Binder design against a DUF1844 domain-containing protein

The target is a DUF1844 domain-containing protein from Gammaproteobacteria.

Target sequence: MKNEKDYTPADEKALALSFAMTALIKTLAHQKHLDMDLLFKDLSGARRRLESLGEDGAAKLLGAFAESLQAVE

Starting minibinder sequence: MSKEKLLKYLRNAKKEIRKTIKDLKEGKLPPREGKTKILLKANYIDTVEDLAENPDEEIKKEFKEAKELIKEALELIEYLRKNQ

Predicted complex (target, then binder):
């Protein structure tokens, strides 16, 4: 049974993973070790994989993240 | 860097934050869910700001306005959580 108002533990996991991922990306970018074209390609693949699994909400969130990276490079 | 893409992103982010604030004030969005939404948006805005190189005055203004809205949203969320 799913209760959207009581999904706090899942939200905490999402926040932690999102912050960890952006910290890693910033670290690699600052060190000039990040290939942005390859990252966009891999994020697109991950988005498509989520869509094929029926996880459209997660795919949308991944798309929003990818869009923020496109805004700067 | 595409300045037009960055402006579009920031303006849309501000619009979404304003909607979240409105939904919180109207009781349509529980404060805990609002906090998750706002923190995710703040994280993405911070990441975009960190990766942007040599932003001009217009871009700097947009970042400042988005951060002010984030602060406003978080203060509202804290007030609502304390008074529920």
């Amino acid at each position: 049974m799913k209760n959207e108002k009581d999904y706090t533990p899942a939200d905490e996991k999402a926040l932690a993973l999102s912050f960890a991922m952006t910290a890693l990306i910033k670290t690699l970018a600052h060190q000039k070790h990040l290939d942005m074209d390859l990252l966009f390609k891999d994020l697109s693949g991950a988005r498509r994989r989520l869509e094929s699994l029926g996880e459209d909400g997660a795919a949308k969130l991944l798309g929003a993240f990818a869009e923020s990276l496109q805004a700067v490079e | 860097m595409s300045k037009e893409k960055l402006l579009k992103y920031l303006r849309n982010a501000k619009k979404e934050i304003r909607k979240t604030i409105k939904d919180l004030k109207e009781g349509k969005l529980p404060p805990r869910e609002g906090k998750t939404k706002i923190l995710l948006k703040a994280n993405y805005i911070d990441t975009v700001e960190d990766l942007a190189e040599n932003p001009d005055e217009e871009i700097k203004k947009e970042f400042k306005e988005a951060k002010e809205l984030i602060k406003e949203a978080l203060e509202l969320i804290e007030y609502l959580r304390k008074n529920q």

All structures and effects of sequence changes described here are inferred from computer predictions rather than measured.

1. Problem: In helix 2 of the binder, Val48 rests against target Ser68 and Val72. Would the V48M variant be a stronger or a weaker predicted binder? Solution: Weaker, it seems, so the starting design remains the baseline. The variant cannot be placed reliably on the target, which leaves no contacts to explain why methionine fares worse in this sequence.

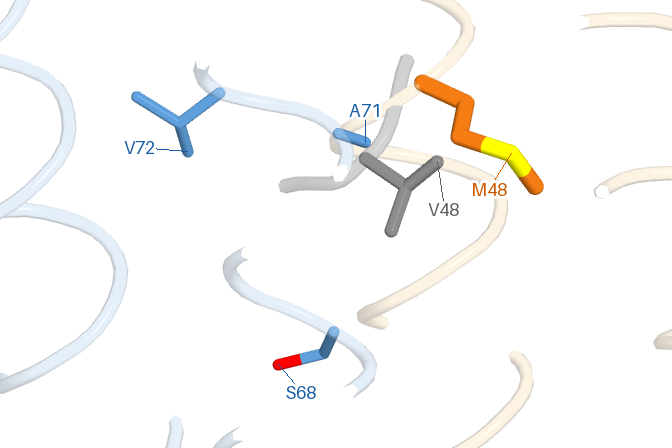
V48M is shown beside target Ser68, Ala71 and Val72, with the old side chain gray, the new one orange and the target residues blue. Each close-up shows one of several predicted models, with close polar atoms joined by dashes; a bond that most other predictions lack is treated as absent in the text.

2. Problem: Binder Tyr9, in helix 1, lies against target Ser68 and Ala71. Is the Y9H variant predicted to outperform the baseline at binding? Solution: No, it underperforms and is dropped. Its position on the target is uncertain. The smaller, more polar ring may offer too little packing for the interface as it stands.

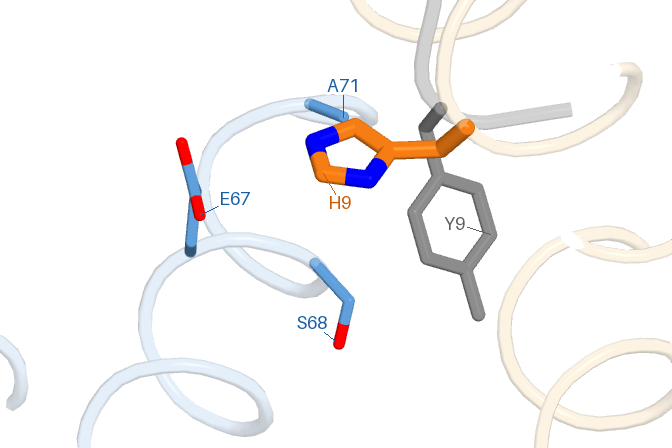
Y9H is shown with target Glu67, Ser68 and Ala71.

3. Problem: R32K, L39I and N43S all alter binder helix 2. Arg32 hydrogen-bonds to target Thr8, Leu39 touches target Leu15, and Asn43 hydrogen-bonds to target Ser18 and Thr22 while contacting Phe19. Is this variant a poorer predicted binder than the baseline? Solution: Yes, poorer, and the baseline stays. No dependable binding arrangement emerges. Serine may be too short to make asparagine's hydrogen bonds, but any of the replacements could be responsible.

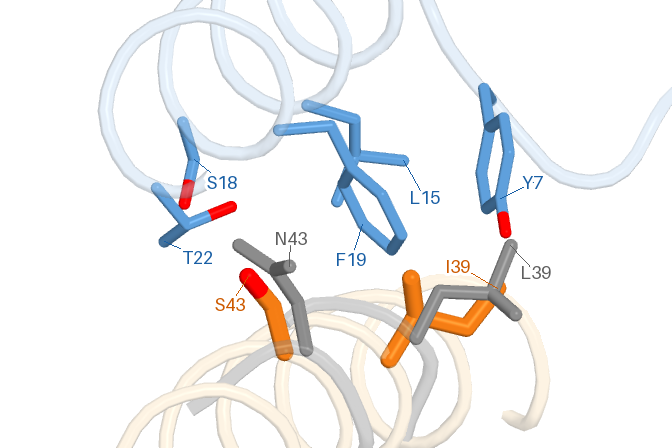
N43S and L39I are shown with target Leu15, Ser18, Phe19 and Thr22.

4. Problem: The binder's terminal Met1 touches target Val72, Ser2 in helix 1 grazes target Ala71, and Leu40 in helix 2 meets target Leu15. Are M1I, S2W and L40F expected to make the binder stickier? Solution: No, likely less sticky, so none is kept. The modelled complex is too uncertain to read. The added aromatic bulk could be hard to accommodate.

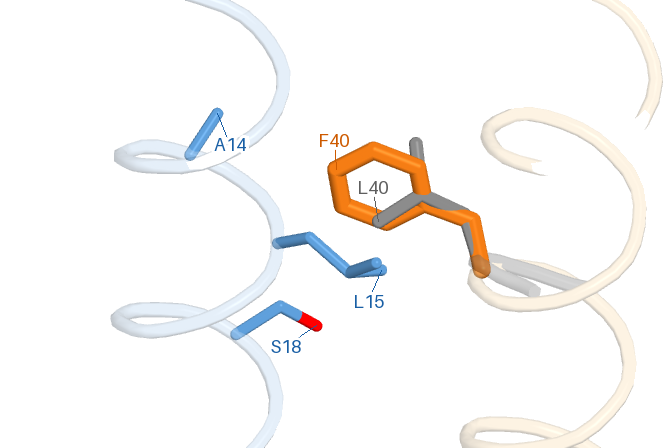
L40F is shown with target Ala14, Leu15 and Ser18.

5. Problem: In binder helix 2, Glu33 has no lasting target contact, Leu40 meets target Leu15, and Asn43 bonds to target Ser18 and Thr22. Do E33N, L40F and N43V together improve or worsen predicted binding? Solution: They worsen it greatly and are discarded. Again the binder has no trustworthy placement. Valine cannot form side-chain hydrogen bonds, which is a plausible cost, though its effect is not isolated.

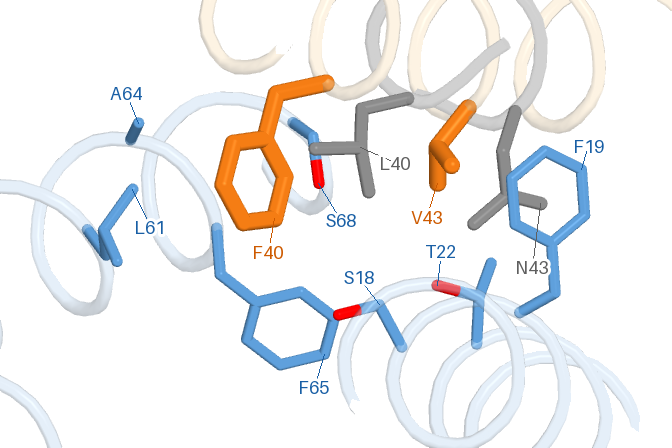
N43V and L40F are shown with target Ser18, Phe19, Thr22 and Phe65.

6. Problem: In binder helix 2, Glu33 lacks a steady partner and Tyr44 leans on target Phe65, while Ala52 in the following loop just reaches target Val72. Would E33K, Y44M and A52L give a stronger or a weaker predicted binder? Solution: Stronger, it seems, and this becomes the baseline. Met44 contacts target Phe65, Ser68 and Leu69, Leu52 settles against target Val72, and Lys33 brushes target Asp11. Binder Met1 leaves target Val72, and Asn43 loses its bond to the target Ser18 backbone and its packing against Thr22. Better nonpolar coverage and a more suitable charge near Asp11 probably outweigh those losses, but the credit belongs to the set.

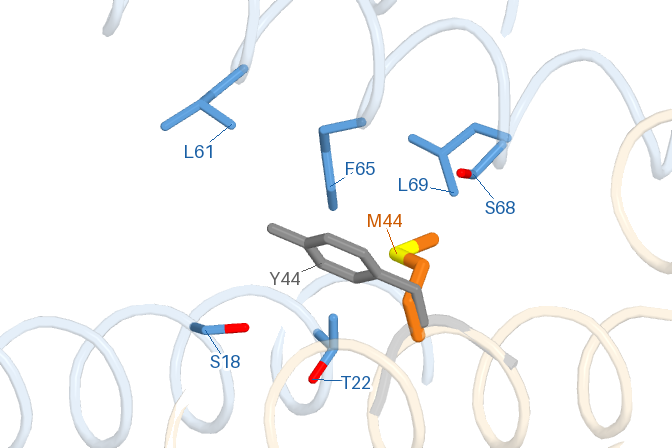
Y44M is shown with target Phe65, Ser68 and Leu69.

7. Problem: Binder Ser2 now hydrogen-bonds to the backbone of target Glu73, Thr36 in helix 2 touches target Asp11 and Leu15, and Leu52 covers target Val72. Are S2K, T36I and L52S together predicted to outperform the baseline? Solution: No, the two designs perform alike, and the baseline stays. Ile36 contacts target Tyr7 and Asp11, but Lys2 and Ser52 only skim the target. Binder Arg32 also leaves target Glu4, and Asn43 loses a hydrogen bond to target Ser18. Gains and losses may cancel.

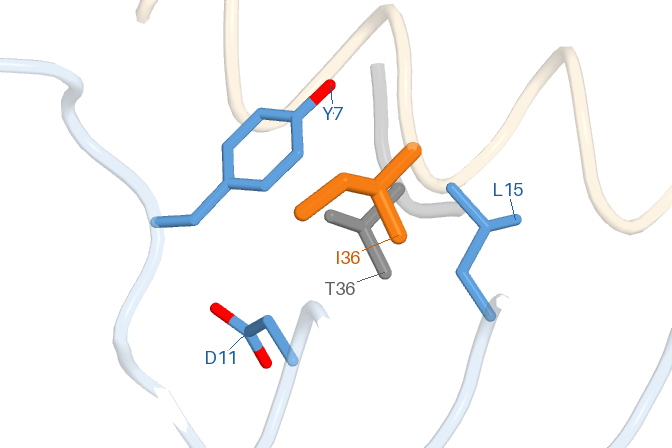
T36I is shown with target Tyr7, Asp11 and Leu15.

8. Problem: Binder Arg32 lies against target Glu4, and Val48 against target Ser68 and Val72. Is the variant with R32I and V48M a poorer predicted binder than the baseline? Solution: No, it is better and becomes the baseline. Ile32 lies along the target loop at Glu4, Asp6 and Tyr7, while Met48 keeps valine's partners. Binder Leu6 gains target Val72. Asn43 regains packing against target Thr22 and bonds to the backbone of Ser18 instead of its side chain. Since V48M alone fares worse in step 1, either R32I drives the gain or methionine suits its changed surroundings.

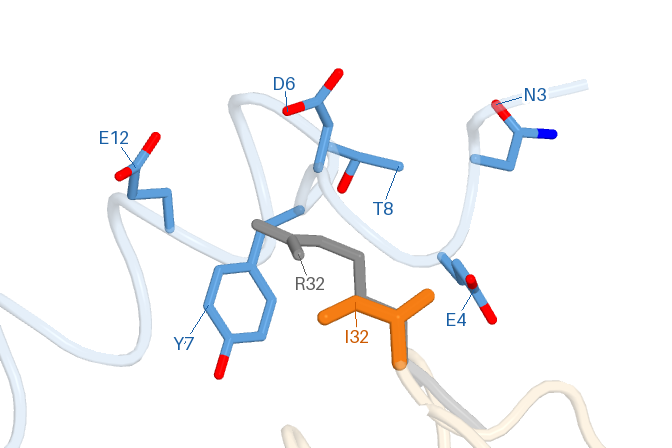
R32I is shown with target Glu4, Asp6, Tyr7 and Thr8.

9. Problem: Binder Thr36 now packs against only target Asp11. Is T36L expected to make the binder stickier? Solution: Yes, likely stickier, and it joins the baseline. Leu36 spans target Tyr7, Asp11 and Leu15, and binder Asn43 recovers its bond to the side chain of target Ser18. The longer nonpolar side chain probably bridges the target's loop and helix better than threonine does.

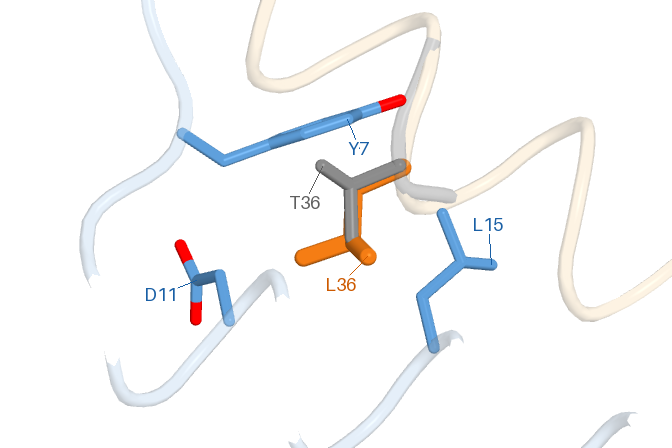
T36L is shown with target Tyr7, Asp11 and Leu15.

10. Problem: Binder Ile32 now runs along target Glu4, Lys5, Asp6 and Tyr7. Does I32M improve or worsen predicted binding? Solution: It worsens it, so Ile32 stays. Met32 loses target Lys5 while keeping the other partners, and binder Arg81 loses its hydrogen bond to that lysine's backbone. Isoleucine's particular size and shape may support this loop better than flexible methionine.

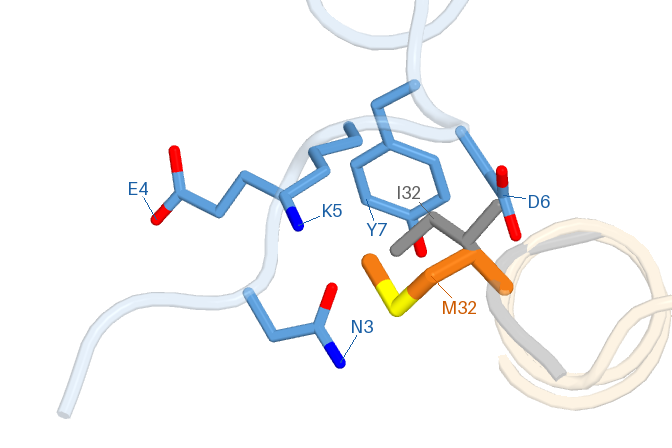
I32M is shown with target Glu4, Lys5, Asp6 and Tyr7.

11. Problem: Binder Met48 sits against target Ser68 and Val72. Would the M48T variant be a stronger or a weaker predicted binder? Solution: Weaker, it seems, and Met48 is retained. Thr48 reaches only target Val72. Binder Leu6 also loses target Val72, and Met44 loses target Ser68. In this baseline, a long nonpolar side chain appears to hold the neighbouring packing together.

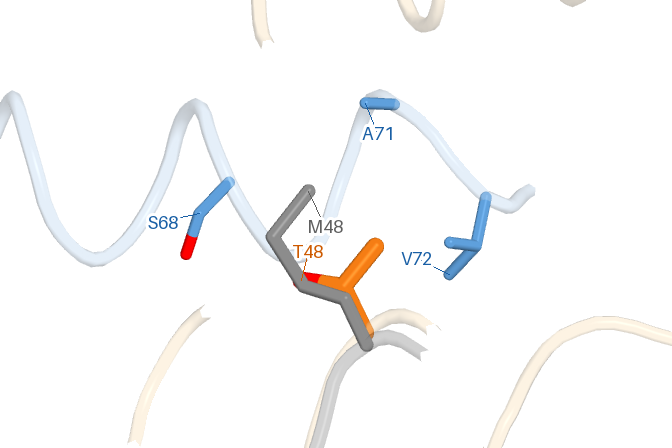
M48T is shown with target Ser68, Ala71 and Val72.

12. Problem: Binder Tyr9 contacts target Ser68, and Ile32 lines the target loop from Glu4 to Tyr7. Is the variant with Y9F and I32V predicted to outperform the baseline? Solution: No, it underperforms and is set aside. Phe9, which lacks the hydroxyl, scarcely reaches target Ser68, while the smaller Val32 keeps the same loop partners. Either trimming could loosen the fit.

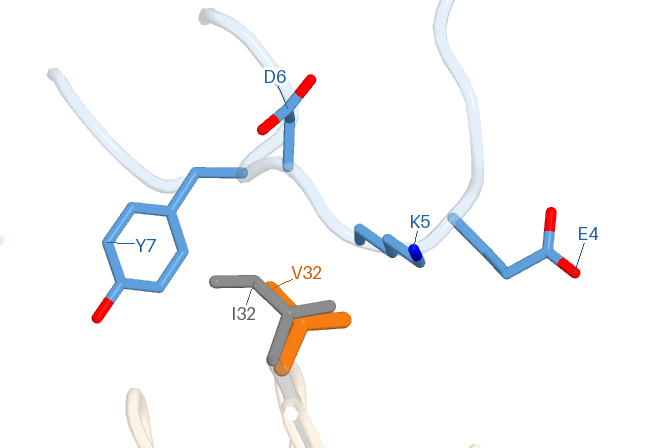
I32V is shown with target Glu4, Lys5, Asp6 and Tyr7.

13. Problem: Binder Ile32 lines that same target loop, and Met44 rests on target Phe65 and Ser68. Is the variant with I32Y and M44L a poorer predicted binder? Solution: Yes, far poorer, and the baseline stands. Both new residues keep those partners, and Tyr32 even adds a hydrogen bond to the target Glu4 backbone. However, binder Lys33 loses a salt bridge it now makes with target Asp11, and Arg81 loses its bond to target Lys5. The bulky ring may displace the loop, or branched leucine may fit less well than methionine.

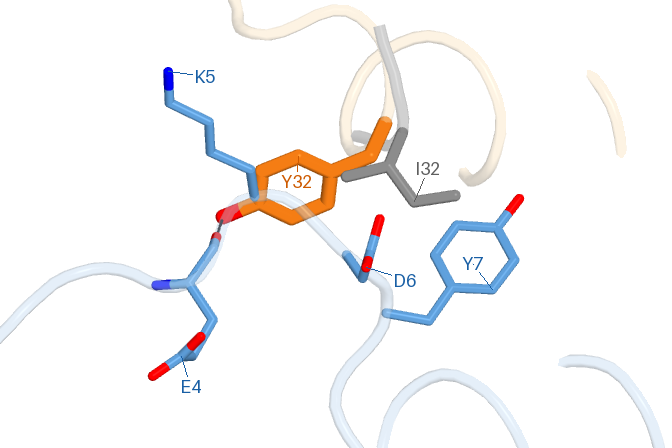
I32Y is shown with target Glu4, Lys5, Asp6 and Tyr7.

14. Problem: Met1, at the binder's tip, no longer makes a steady contact with the target. Is M1S expected to make the binder stickier? Solution: Yes, likely stickier, and it enters the baseline. Ser1 has no lasting partner either, so the contacts do not explain the gain.

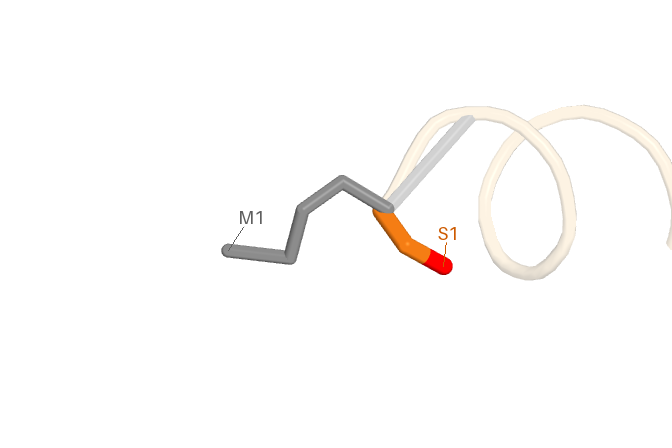
M1S is shown with no target residue near enough to draw.

15. Problem: Binder Tyr9 touches target Ser68, while Lys61 in helix 3 has no consistent target contact. Do Y9H and K61E improve or worsen predicted binding? Solution: Neither; the pair looks neutral and is not adopted. His9 hydrogen-bonds to target Ser68 and packs against it and Ala71. Given step 2, the remodelled interface may tolerate histidine better, although K61E could be offsetting a cost.

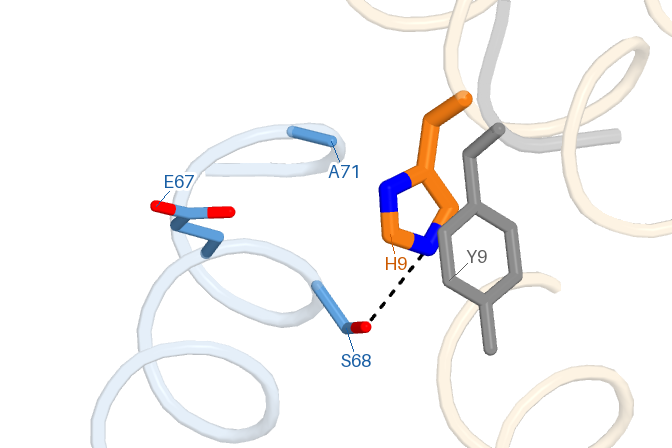
Y9H is shown with target Glu67, Ser68 and Ala71.

16. Problem: Binder Leu40, midway along helix 2, presses against target Leu15. Would the L40P variant be a stronger or a weaker predicted binder? Solution: Much weaker, it seems, so Leu40 stays. Pro40 still touches target Leu15, but binder Lys33 loses its salt bridge to target Asp11, and Asn43 its bond to the target Ser18 backbone. Proline lacks the backbone hydrogen that a helix relies on and probably distorts this one.

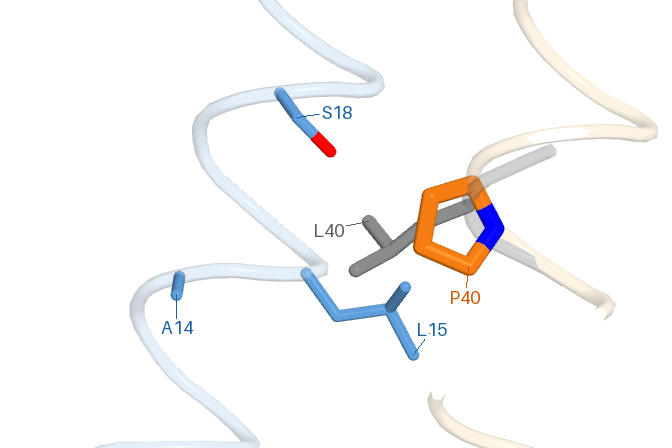
L40P is shown with target Ala14, Leu15 and Ser18.

17. Problem: Binder Leu6, in helix 1, sits against target Ala71 and Val72, and Arg81, in helix 3, lightly touches target Lys5. Is the variant with L6Y and R81Y predicted to outperform the baseline? Solution: No, it underperforms by a wide margin and is dropped. Tyr6 keeps leucine's partners and Tyr81 lies against target Lys5, but binder Met48 loses target Ser68 and Leu52 loses target Val72. Tyr6 may crowd this cluster, though Tyr81 could also contribute.

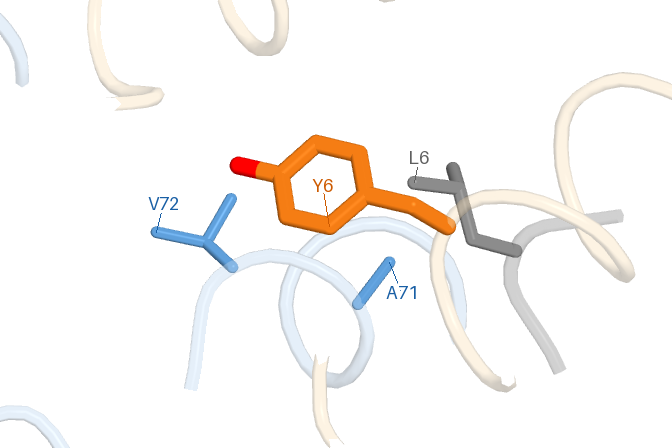
L6Y is shown with target Ala71 and Val72.

The best design overall is the baseline from step 14, carrying M1S, R32I, E33K, T36L, Y44M, V48M and A52L. Its predicted binding is far better than that of the starting design, and its interface is modelled with confidence.

Final sequence: SSKEKLLKYLRNAKKEIRKTIKDLKEGKLPPIKGKLKILLKANMIDTMEDLLENPDEEIKKEFKEAKELIKEALELIEYLRKNQ

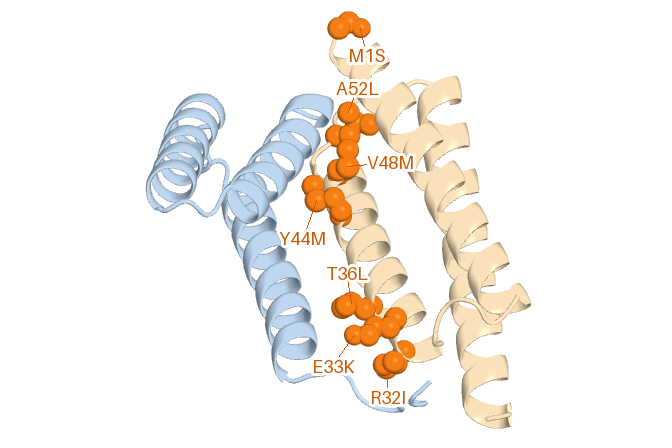
The final complex is shown with the target pale blue, the binder pale orange and the side chains that differ from the start as orange spheres.

The predictions favor a binder whose helix 2 carries most of the interface. At one end, they favor isoleucine at binder position 32 against the target loop from Glu4 to Tyr7, and leucine at 36 between target Tyr7 and Leu15. Binder Lys33 complements target Asp11, although its benefit is never isolated. In the middle, the best design keeps Leu39 and Leu40 on target Leu15, and Asn43 as a polar partner for target Ser18 and Thr22. Further along, binder Thr47 and Asp50 meet target Lys26, and Asp50 bonds to target His30, but neither position is varied.

Against target Phe65, Ser68, Leu69, Ala71 and Val72, the predictions favor a largely nonpolar binder cluster: flexible methionines at 44 and 48, leucines at 6, 51 and 52, and a ring with a polar group at 9. They disfavor proline within helix 2 and a short polar residue at 48. Combinations that replace Asn43 or put aromatic rings at binder positions 6, 32 or 40 also fare worse. A replacement can keep its own contacts while its neighbours lose theirs, so each is best judged across the whole interface and in the sequence that will carry it.